Biochemist: Which surface does this antibody Fv cover on its target, a bacterial ABM domain-containing protein?

The target is: MILVTTRMKVLSEKRLELSQTLTSLSDSTRMEKGCQSCDFCQSIEDENQLFLLEEWDTRENLMTHLKSEHFKVLLGAMNFLQEPYKRMFHTVFYPKGMGKISAGNKRQNLIRLSSNL

The starting design is: VH: EVQLQESGPSLVKPSQTLSLTCSVTGDSIKYNFFSWIRKFPGNKLEYMGYIFFLGTTYYHPSLKSRISITRDTSKNQYYLQLNSVTTEDTATYYCASAGYDVWGAGTTVTVSS VL: DIVLTQSPATLSVTPGDSVSLSCRASQSVDKVLHWYQQKSHESPRLLIKYAKYLESGIPSRFSGSGSGTDFTLSINSVETEDFGMYFCQQLYSTAETFGGGTKLEIK

The two are predicted to dock like this:
């Protein structure tokens, strides 16, 4: 699983337009093959600090997304920022043997997200 | 691989409407947006406005009453319309990509009687 | 509108010289300032975004610095292909503006 984080500091005058664009792109991106989640976020501490958080199942499906028209729109919208965006790619996996959660039948298992960021 | 080319009349009479086309090749304009910029004699550049892929337009306040920017995605073209031109609108007109990394070759328009 | 004042208007140098071009804004544009080169009969060429970030394919002899109202484009060891016009552009305001330009010419 690949976690993609995009950090964006938007110009105040462009914030509404960028936010509308990112909302639309998140909706479209969620429908793409291999997209496990796509969330557009705004910092409570700084209304101009925006994030796009994406989870992809395989590298191949992510690479297809990076060549997509949706991704081209995202890159065009990055011209509304105060500084260049920052995008990072993280390989995320859970340790083997940590157990599982099943709906309605629980064991005392620890669910662990990767802490090695 | 994305290329832009401006086209239109080289001579327009005062009080008429200037109409220019930006033709885009190498990618679809459906998912991009472009700005119009002009360069006056004497090397002064002026930003004119843009149309965003969601249909939102912005026009520089000095041109707001005279300018219209539109597009036709089926032709992969963007358009500039400038009404009521004067000799002060004589310039080289450019279209440019959203990031300003790709520019058209420019088209020179003279406004003269 | 935010006025960008470029100086000097003309800079005459010999290839191999190092130069600095100034762009001053009438009010703060933070770091949202780009630099362009335009040679005779060519379209503008983007050199630097956000005051200091060199565009892909631009030689490393070009660099930018500054923030707020004062910005500098530097060319270390000017080459013959560098002669032409240089423009700054602010994108901090939606009413974007360009500077008047600096002509870099051979001495």
């Amino acid at each position: 699983m690949i976690l993609v984080t995009t950090r964006m500091k938007v110009l105040s005058e462009k914030r509404l337009e960028l936010s509308q664009t990112l909302t639309s792109l998140s909706d479209s991106t969620r429908m793409e093959k291999g997209c496990q989640s796509c969330d557009f976020c705004q910092s409570i501490e700084d209304e101009n600090q925006l994030f796009l958080l994406e989870e992809w199942d395989t590298r191949e499906n992510l690479m297809t997304h990076l060549k997509s028209e949706h991704f081209k729109v995202l890159l065009g919208a990055m011209n509304f920022l105060q500084e260049p965006y920052k995008r990072m790619f993280h390989t995320v996996f859970y340790p083997k043997g940590m157990g599982k959660i099943s709906a309605g039948n629980k064991r005392q298992n620890l669910i662990r997200l990767s802490s090695n960021l | 691989e994305v290329q832009l080319q401006e086209s239109g009349p080289s001579l327009v009479k005062p009080s008429q409407t200037l109409s220019l086309t930006c033709s885009v090749t190498g990618d679809s304009i459906k998912y991009n947006f472009f700005s119009w910029i002009r360069k006056f004699p004497g090397n002064k550049l002026e930003y004119m406005g843009y149309i965003f892929f969601l249909g939102t337009t912005y026009y520089h306040p000095s041109l707001k009453s005279r300018i219209s920017i539109t597009r036709d995605t089926s032709k992969n073209q963007y358009y500039l319309q400038l009404n009521s031109v004067t000799t002060e609108d004589t310039a080289t007109y450019y279209c440019a990509s959203a990031g300003y990394d790709v520019w058209g070759a420019g088209t020179t328009v003279t406004v003269s009687s | 509108d935010i006025v960008l004042t470029q100086s000097p208007a003309t800079l005459s140098v010999t290839p191999g010289d190092s130069v600095s071009l100034s762009c001053r804004a009438s009010q703060s544009v933070d770091k949202v300032l780009h630099w362009y080169q335009q040679k005779s009969h060519e379209s503008p060429r983007l050199l630097i975004k956000y005051a200091k970030y060199l565009e892909s394919g631009i030689p490393s002899r070009f660099s930018g610095s500054g923030s707020g109202t004062d910005f500098t484009l530097s060319i270390n060891s000017v080459e013959t292909e560098d002669f032409g016009m240089y423009f700054c552009q602010q994108l901090y305001s939606t009413a974007e503006t360009f500077g008047g330009g600096t002509k870099l010419e051979i001495k």

Structural biologist: Mostly two helical stretches of the target, Glu13 to Leu25 and Glu69 to Phe80, plus Leu11 on a strand and the loop from Leu81 to Pro84. All structures and binding outcomes here are computed predictions, with nothing measured. Numbering is sequential along each chain, not by an antibody scheme.

Biochemist: Does changing light-chain valine 32 to alanine and leucine 91 to glycine make the binder less sticky?

Structural biologist: Yes, it is predicted to be less sticky. In CDR-L1, valine packs against target Gln82, which alanine hardly reaches. Position 91, in CDR-L3, makes little contact either way. A salt bridge to target Lys14 appears elsewhere, but hydrogen bonds to target Glu69 and Leu81 go. The starting design stays.

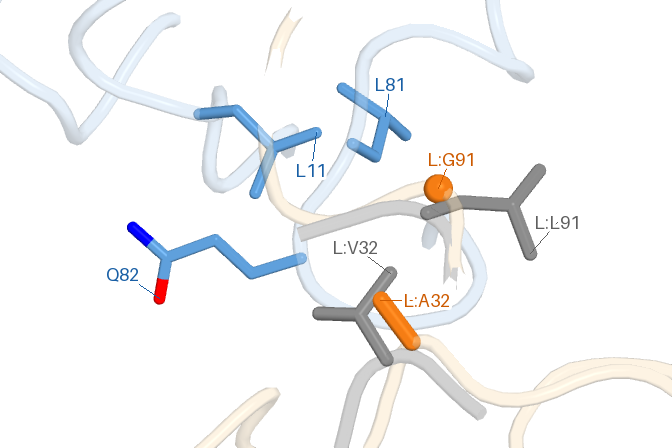
Light-chain valine 32 to alanine and leucine 91 to glycine, with old side chains gray, new ones orange, and target Leu11, Leu81 and Gln82 blue. Only one of the repeated predictions is pictured each time, with dashes for its possible hydrogen bonds; only those that persist from model to model count as bonds in the text.

Biochemist: Rank heavy-chain phenylalanine 52 to aspartate plus leucine 54 to valine against the start. Which is predicted to bind more strongly?

Structural biologist: The start, by a wide predicted margin. This CDR-H2 mutant cannot be placed reliably on the target. The leucine has no steady contact to lose, but the phenylalanine rests against target Phe80, probably a poor neighbour for a charge.

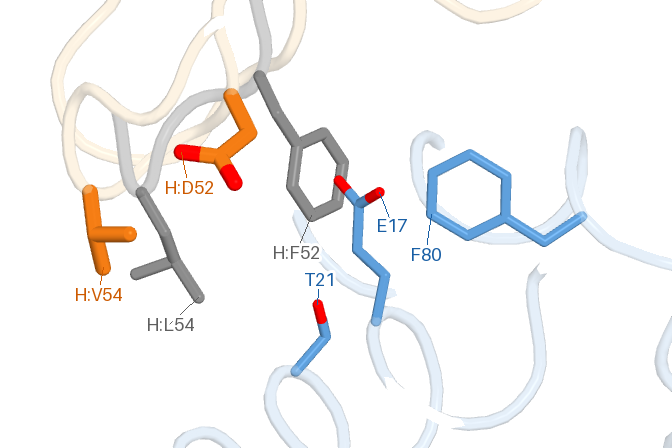
Heavy-chain phenylalanine 52 to aspartate and leucine 54 to valine, with target Glu17, Thr21 and Phe80.

Biochemist: Is heavy-chain phenylalanine 52 to tryptophan with alanine 98 to serine an improvement?

Structural biologist: No, predicted binding is about the same. Tryptophan keeps target Phe80, reaches Glu17 and Ala77, and hydrogen-bonds to Thr21. The serine, in CDR-H3, bonds to target Asn79. These extra contacts bring no evident benefit, and neither change is kept.

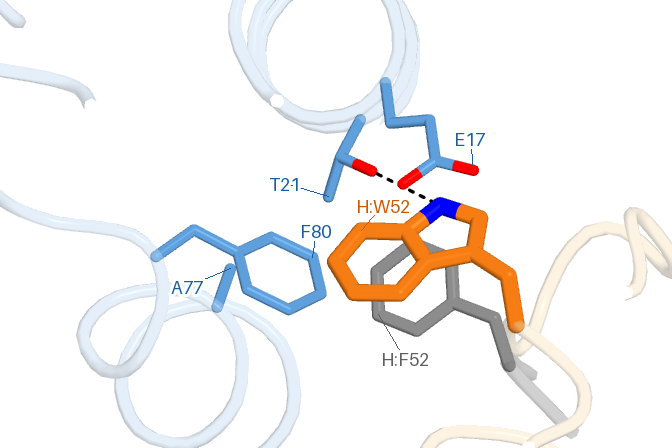
Heavy-chain phenylalanine 52 to tryptophan, with target Glu17, Thr21, Ala77 and Phe80.

Biochemist: With heavy-chain tyrosine 31 to aspartate and light-chain tyrosine 53 to aspartate, is modelled binding tighter or looser?

Structural biologist: Far looser than the start in the prediction, with no trustworthy binding arrangement. The CDR-H1 tyrosine originally touches target Glu69 and Val73, and the CDR-L2 tyrosine covers target Pro84. Losing both rings probably costs packing, and aspartate may also repel Glu69.

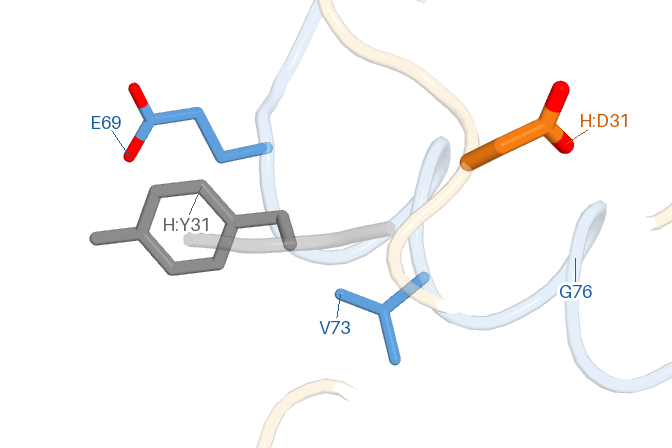
Heavy-chain tyrosine 31 to aspartate, laid onto the earlier design's pose, with target Glu69, Val73 and Gly76.

Biochemist: Could heavy-chain aspartate 101 to asparagine with light-chain leucine 91 to arginine weaken the interaction?

Structural biologist: Unlikely; it is predicted to strengthen it. The CDR-H3 position has no steady contact before or after. Arginine skims target Leu11, as leucine does, and also Asn79. Elsewhere, CDR-H2 gains packing against target Ala77 and Phe80. The changed residues' own contacts don't explain the gain, but both carry forward in the best design so far.

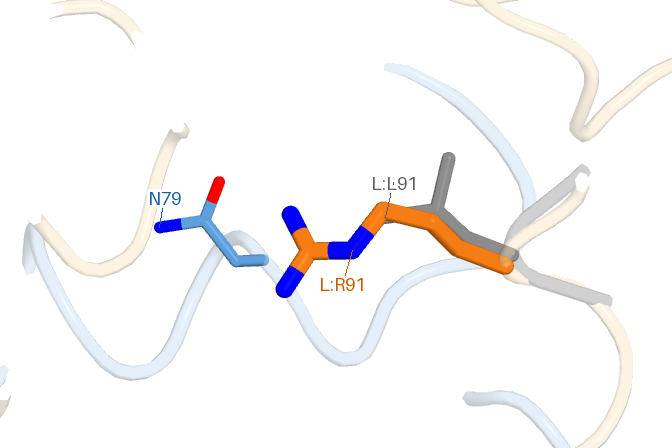
Light-chain leucine 91 to arginine, with target Asn79.

Biochemist: Does heavy-chain phenylalanine 53 to alanine with light-chain valine 32 to alanine make that design less sticky?

Structural biologist: Yes, much less sticky, as modelled. The CDR-H2 ring's contact with target Val73 disappears, and packing against target Gln82 fades. Alanine seems too short to fill these spaces, though I can't separate the two losses.

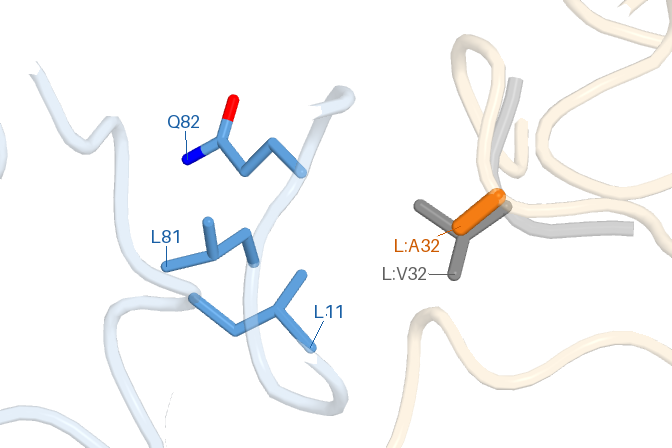
Light-chain valine 32 to alanine, with target Leu11, Leu81 and Gln82.

Biochemist: Which is expected to bind more strongly, the best design so far or a mutant with heavy-chain tyrosine 31 to glutamine and tyrosine 50 to phenylalanine?

Structural biologist: Neither; their predictions look equivalent. Glutamine lets go of target Glu69 and Val73. Phenylalanine, in CDR-H2, keeps target Phe80 but, lacking a hydroxyl, loses the hydrogen bonds to target Lys14 and Glu17. New packing elsewhere may compensate. Neither change is kept.

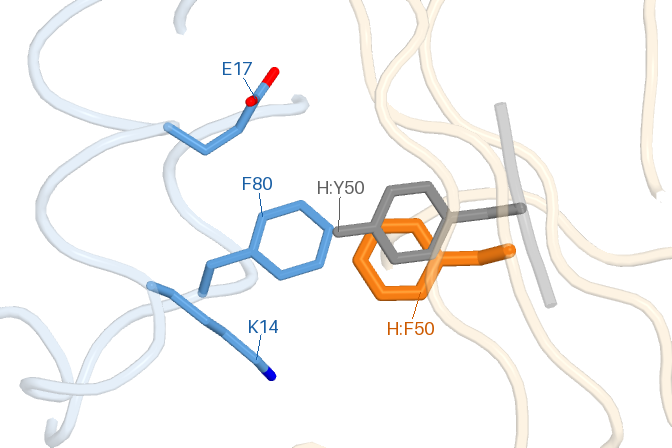
Heavy-chain tyrosine 50 to phenylalanine, with target Lys14, Glu17 and Phe80.

Biochemist: Does heavy-chain tyrosine 31 to valine with leucine 54 to isoleucine improve binding?

Structural biologist: No, it is computed to be neither better nor worse. Valine preserves packing against target Glu69 and Val73 and adds Lys72, so a ring seems dispensable there. Isoleucine loses the leucine's contact with target Gln20. The best design so far stands.

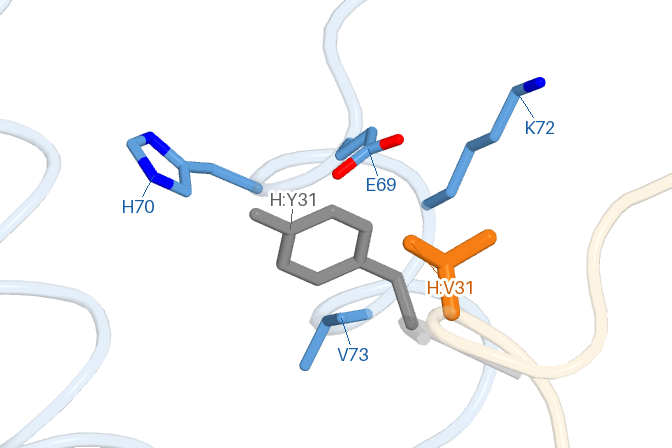
Heavy-chain tyrosine 31 to valine, with target Glu69, His70, Lys72 and Val73.

Biochemist: Is a mutant with heavy-chain tyrosine 31 to lysine and light-chain valine 32 to alanine expected to be tighter or looser?

Structural biologist: Far looser, by prediction, and its position on the target is uncertain. The replaced residues pack against target Glu69, Val73 and Gln82. Lysine might pair with Glu69, but target Lys72 is also nearby, and the alanine could be responsible too.

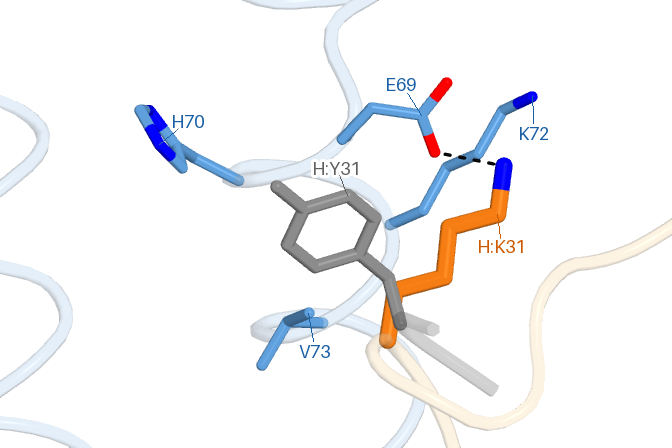
Heavy-chain tyrosine 31 to lysine, with target Glu69, His70, Lys72 and Val73.

Biochemist: Could heavy-chain alanine 98 to glutamate with light-chain tyrosine 92 to serine weaken binding?

Structural biologist: Yes, weaker binding is expected. Glutamate only brushes target Gly76 and Asn79, just as alanine does. In CDR-L3, serine gives up the ring's packing against target Leu11, and uncovering that hydrophobic side chain is a plausible cost.

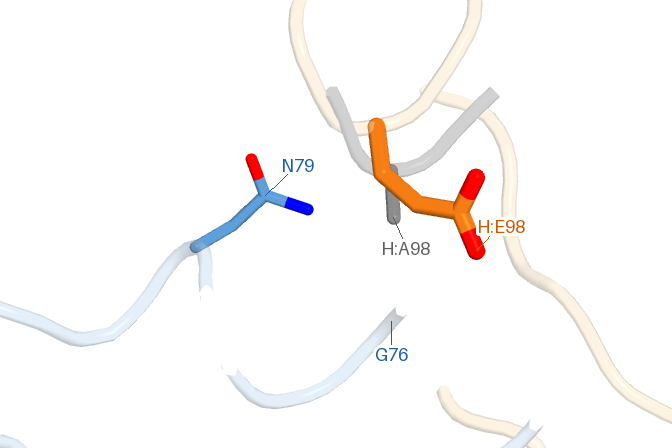
Heavy-chain alanine 98 to glutamate, with target Gly76 and Asn79.

Biochemist: With heavy-chain phenylalanine 53 to leucine and glycine 99 to asparagine, does the binder become less sticky?

Structural biologist: Yes, less sticky in the prediction. Leucine merely grazes target Val73, where phenylalanine packs, and neighbouring CDR-H2 contacts with target Ala77 and Gln20 go. The asparagine, in CDR-H3, gains a backbone hydrogen bond to target Asn79, apparently too little to compensate.

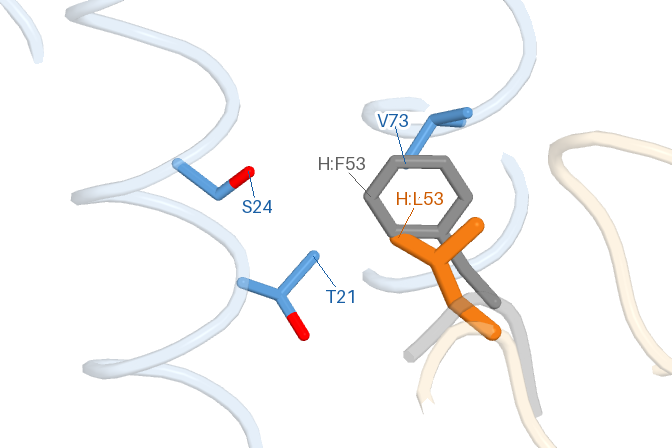
Heavy-chain phenylalanine 53 to leucine, with target Thr21, Ser24 and Val73.

Biochemist: Rank heavy-chain phenylalanine 33 to leucine plus alanine 98 to glutamate against the best design so far.

Structural biologist: The mutant is predicted to bind more strongly. Leucine, in CDR-H1, keeps target Gly76 and Phe80 and adds Asn79, to which the glutamate's backbone now hydrogen-bonds. Heavy-chain Phe52 gains target Val73 and Gly76, so the smaller leucine may let the loops settle against this helix. Neither change is tested alone, and both carry forward.

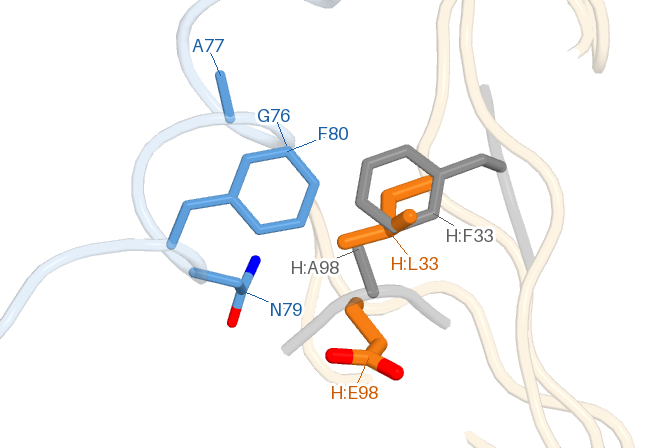
Heavy-chain phenylalanine 33 to leucine and alanine 98 to glutamate, with target Gly76, Ala77, Asn79 and Phe80.

Biochemist: Is heavy-chain tyrosine 50 to asparagine with light-chain tyrosine 50 to serine an improvement?

Structural biologist: No, it is a large predicted regression, and no dependable complex emerges. The heavy-chain tyrosine hydrogen-bonds to target Lys14 and Glu17 and touches Phe80. The light-chain one, in CDR-L2, lies along target Leu81 to Pro84. Short polar side chains probably cannot span those patches.

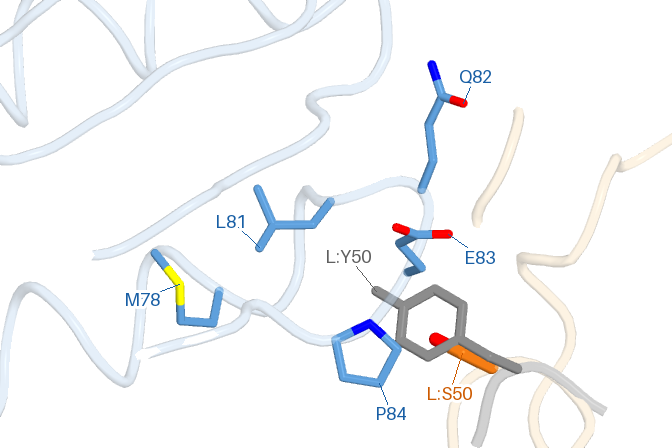
Light-chain tyrosine 50 to serine, with target Met78 and Leu81 to Pro84.

Biochemist: Is heavy-chain phenylalanine 52 to glutamine with tyrosine 100 to isoleucine predicted to give a tighter or looser binder?

Structural biologist: Looser, as modelled. Glutamine trades packing across target Thr21, Val73, Gly76, Ala77 and Phe80 for hydrogen bonds to Glu17 and Thr21, probably a poor exchange on a largely nonpolar patch. In CDR-H3, isoleucine loses only a faint touch on target Lys72.

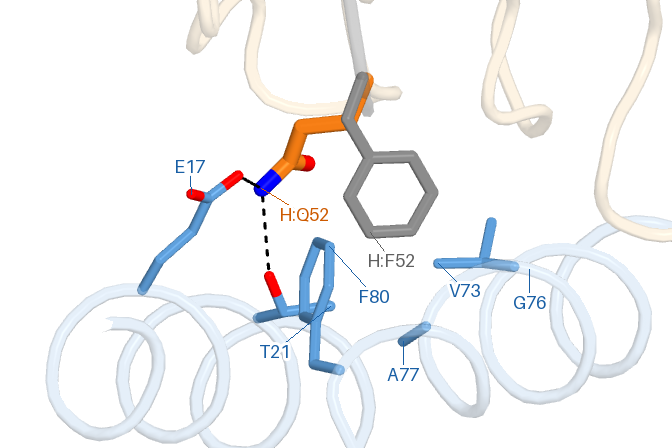
Heavy-chain phenylalanine 52 to glutamine, with target Glu17, Thr21, Val73 and Phe80.

Biochemist: Could heavy-chain isoleucine 29 to valine with threonine 57 to isoleucine weaken the interaction?

Structural biologist: Unlikely; the prediction is stronger binding. Neither position, in CDR-H1 and CDR-H2 respectively, steadily touches the target before or after, so the effect may come through loop shape. Heavy-chain Tyr31 gains target His70, and heavy-chain Asn32 packs against target Lys72 and bonds to the Gly76 backbone, while heavy-chain Asp27 loses its salt bridge to Lys72. Both changes carry forward.

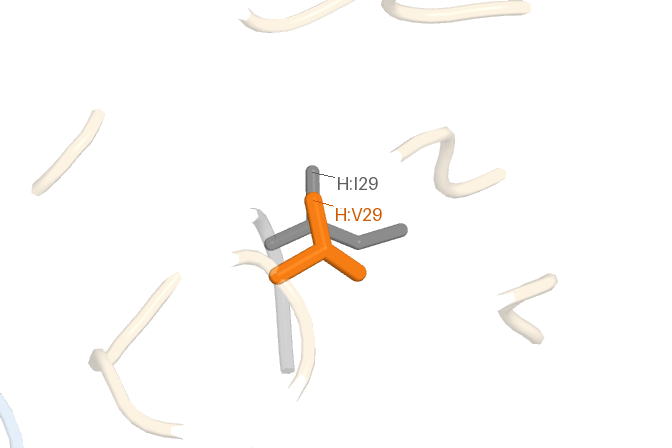
Heavy-chain isoleucine 29 to valine, with no target residue close enough to be drawn.

Biochemist: Does heavy-chain phenylalanine 52 to tyrosine with light-chain tyrosine 50 to arginine make the binder less sticky?

Structural biologist: Yes, it is computed to be less sticky. The new tyrosine keeps most of the packing and hydrogen-bonds to the backbone of target Val73 and Ala77. Arginine bonds to the backbone of target Met78, Leu81 and Gln82, but no longer packs against Leu81 or Pro84. The added bonds may not repay the lost packing and the cost of stripping water from polar groups.

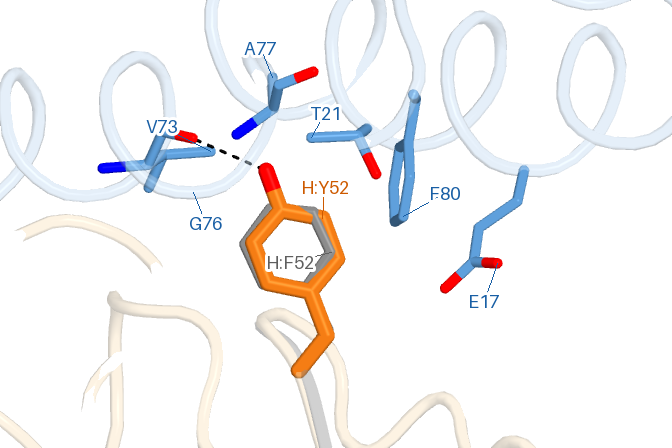
Heavy-chain phenylalanine 52 to tyrosine, with target Thr21, Val73, Ala77 and Phe80.

Biochemist: Which is computed to bind more strongly, the best design so far or a mutant with heavy-chain tyrosine 31 to histidine and light-chain tyrosine 50 to glycine?

Structural biologist: The best design so far, by a large predicted margin. How the mutant would sit is unclear. Histidine replaces a ring that covers target Glu69, His70 and Val73, while glycine leaves no side chain to lie along target Leu81 to Pro84. Either could contribute.

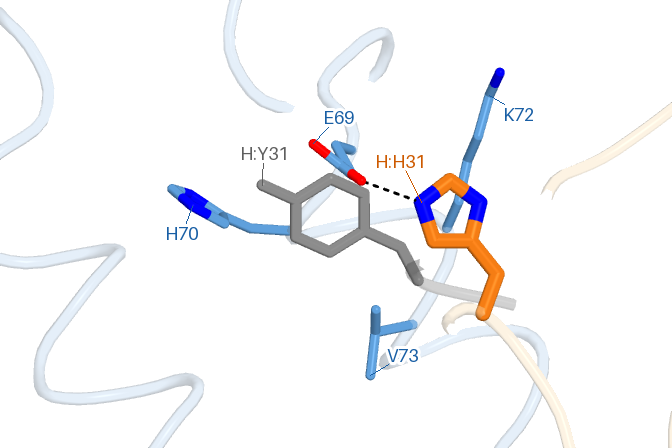
Heavy-chain tyrosine 31 to histidine, with target Glu69, His70, Lys72 and Val73.

Biochemist: Which design is best overall?

Structural biologist: The one combining heavy-chain isoleucine 29 to valine, phenylalanine 33 to leucine, threonine 57 to isoleucine, alanine 98 to glutamate and aspartate 101 to asparagine with light-chain leucine 91 to arginine. It is predicted to bind far better than the start, with a confidently modelled interface.

Its sequence is: VH: EVQLQESGPSLVKPSQTLSLTCSVTGDSVKYNLFSWIRKFPGNKLEYMGYIFFLGTIYYHPSLKSRISITRDTSKNQYYLQLNSVTTEDTATYYCASEGYNVWGAGTTVTVSS VL: DIVLTQSPATLSVTPGDSVSLSCRASQSVDKVLHWYQQKSHESPRLLIKYAKYLESGIPSRFSGSGSGTDFTLSINSVETEDFGMYFCQQRYSTAETFGGGTKLEIK

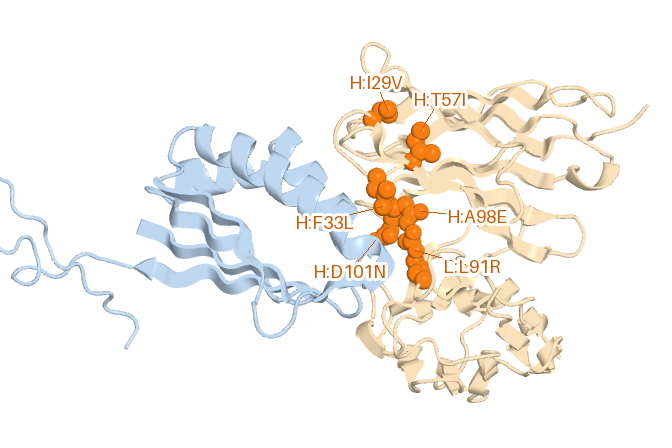
The whole final complex, target pale blue and binder pale orange, with side chains that differ from the start as orange spheres.

Biochemist: So what does this target want from a binder?

Structural biologist: The predictions favor hydrophobic cover over target Val73, Gly76, Ala77 and Phe80, supplied by heavy-chain Leu33, Phe52 and Phe53, with tryptophan apparently tolerated at 52. They also favor light-chain Tyr50 along the target's Leu81 to Pro84 loop, flanked by light-chain Val32 and Tyr53.

Polar contacts surround that packing. Heavy-chain Tyr50 and Thr56 bond to target Glu17, though the tyrosine's hydroxyl looks optional, and light-chain Arg91 and the heavy-chain Glu98 backbone bond to target Asn79. Loop positions without direct contact can matter too.

Because the changes come in pairs, lessons about single positions remain inferences. Heavy-chain position 31 accepts valine or glutamine, whereas mutants with aspartate, lysine or histidine there, each also losing a light-chain packing residue, fare far worse. Overall, the predictions favor keeping nonpolar aromatic rings at heavy-chain 52 and 53, avoiding smaller side chains at light-chain 32, 50, 53 and 92, and not trading broad packing for extra hydrogen bonds.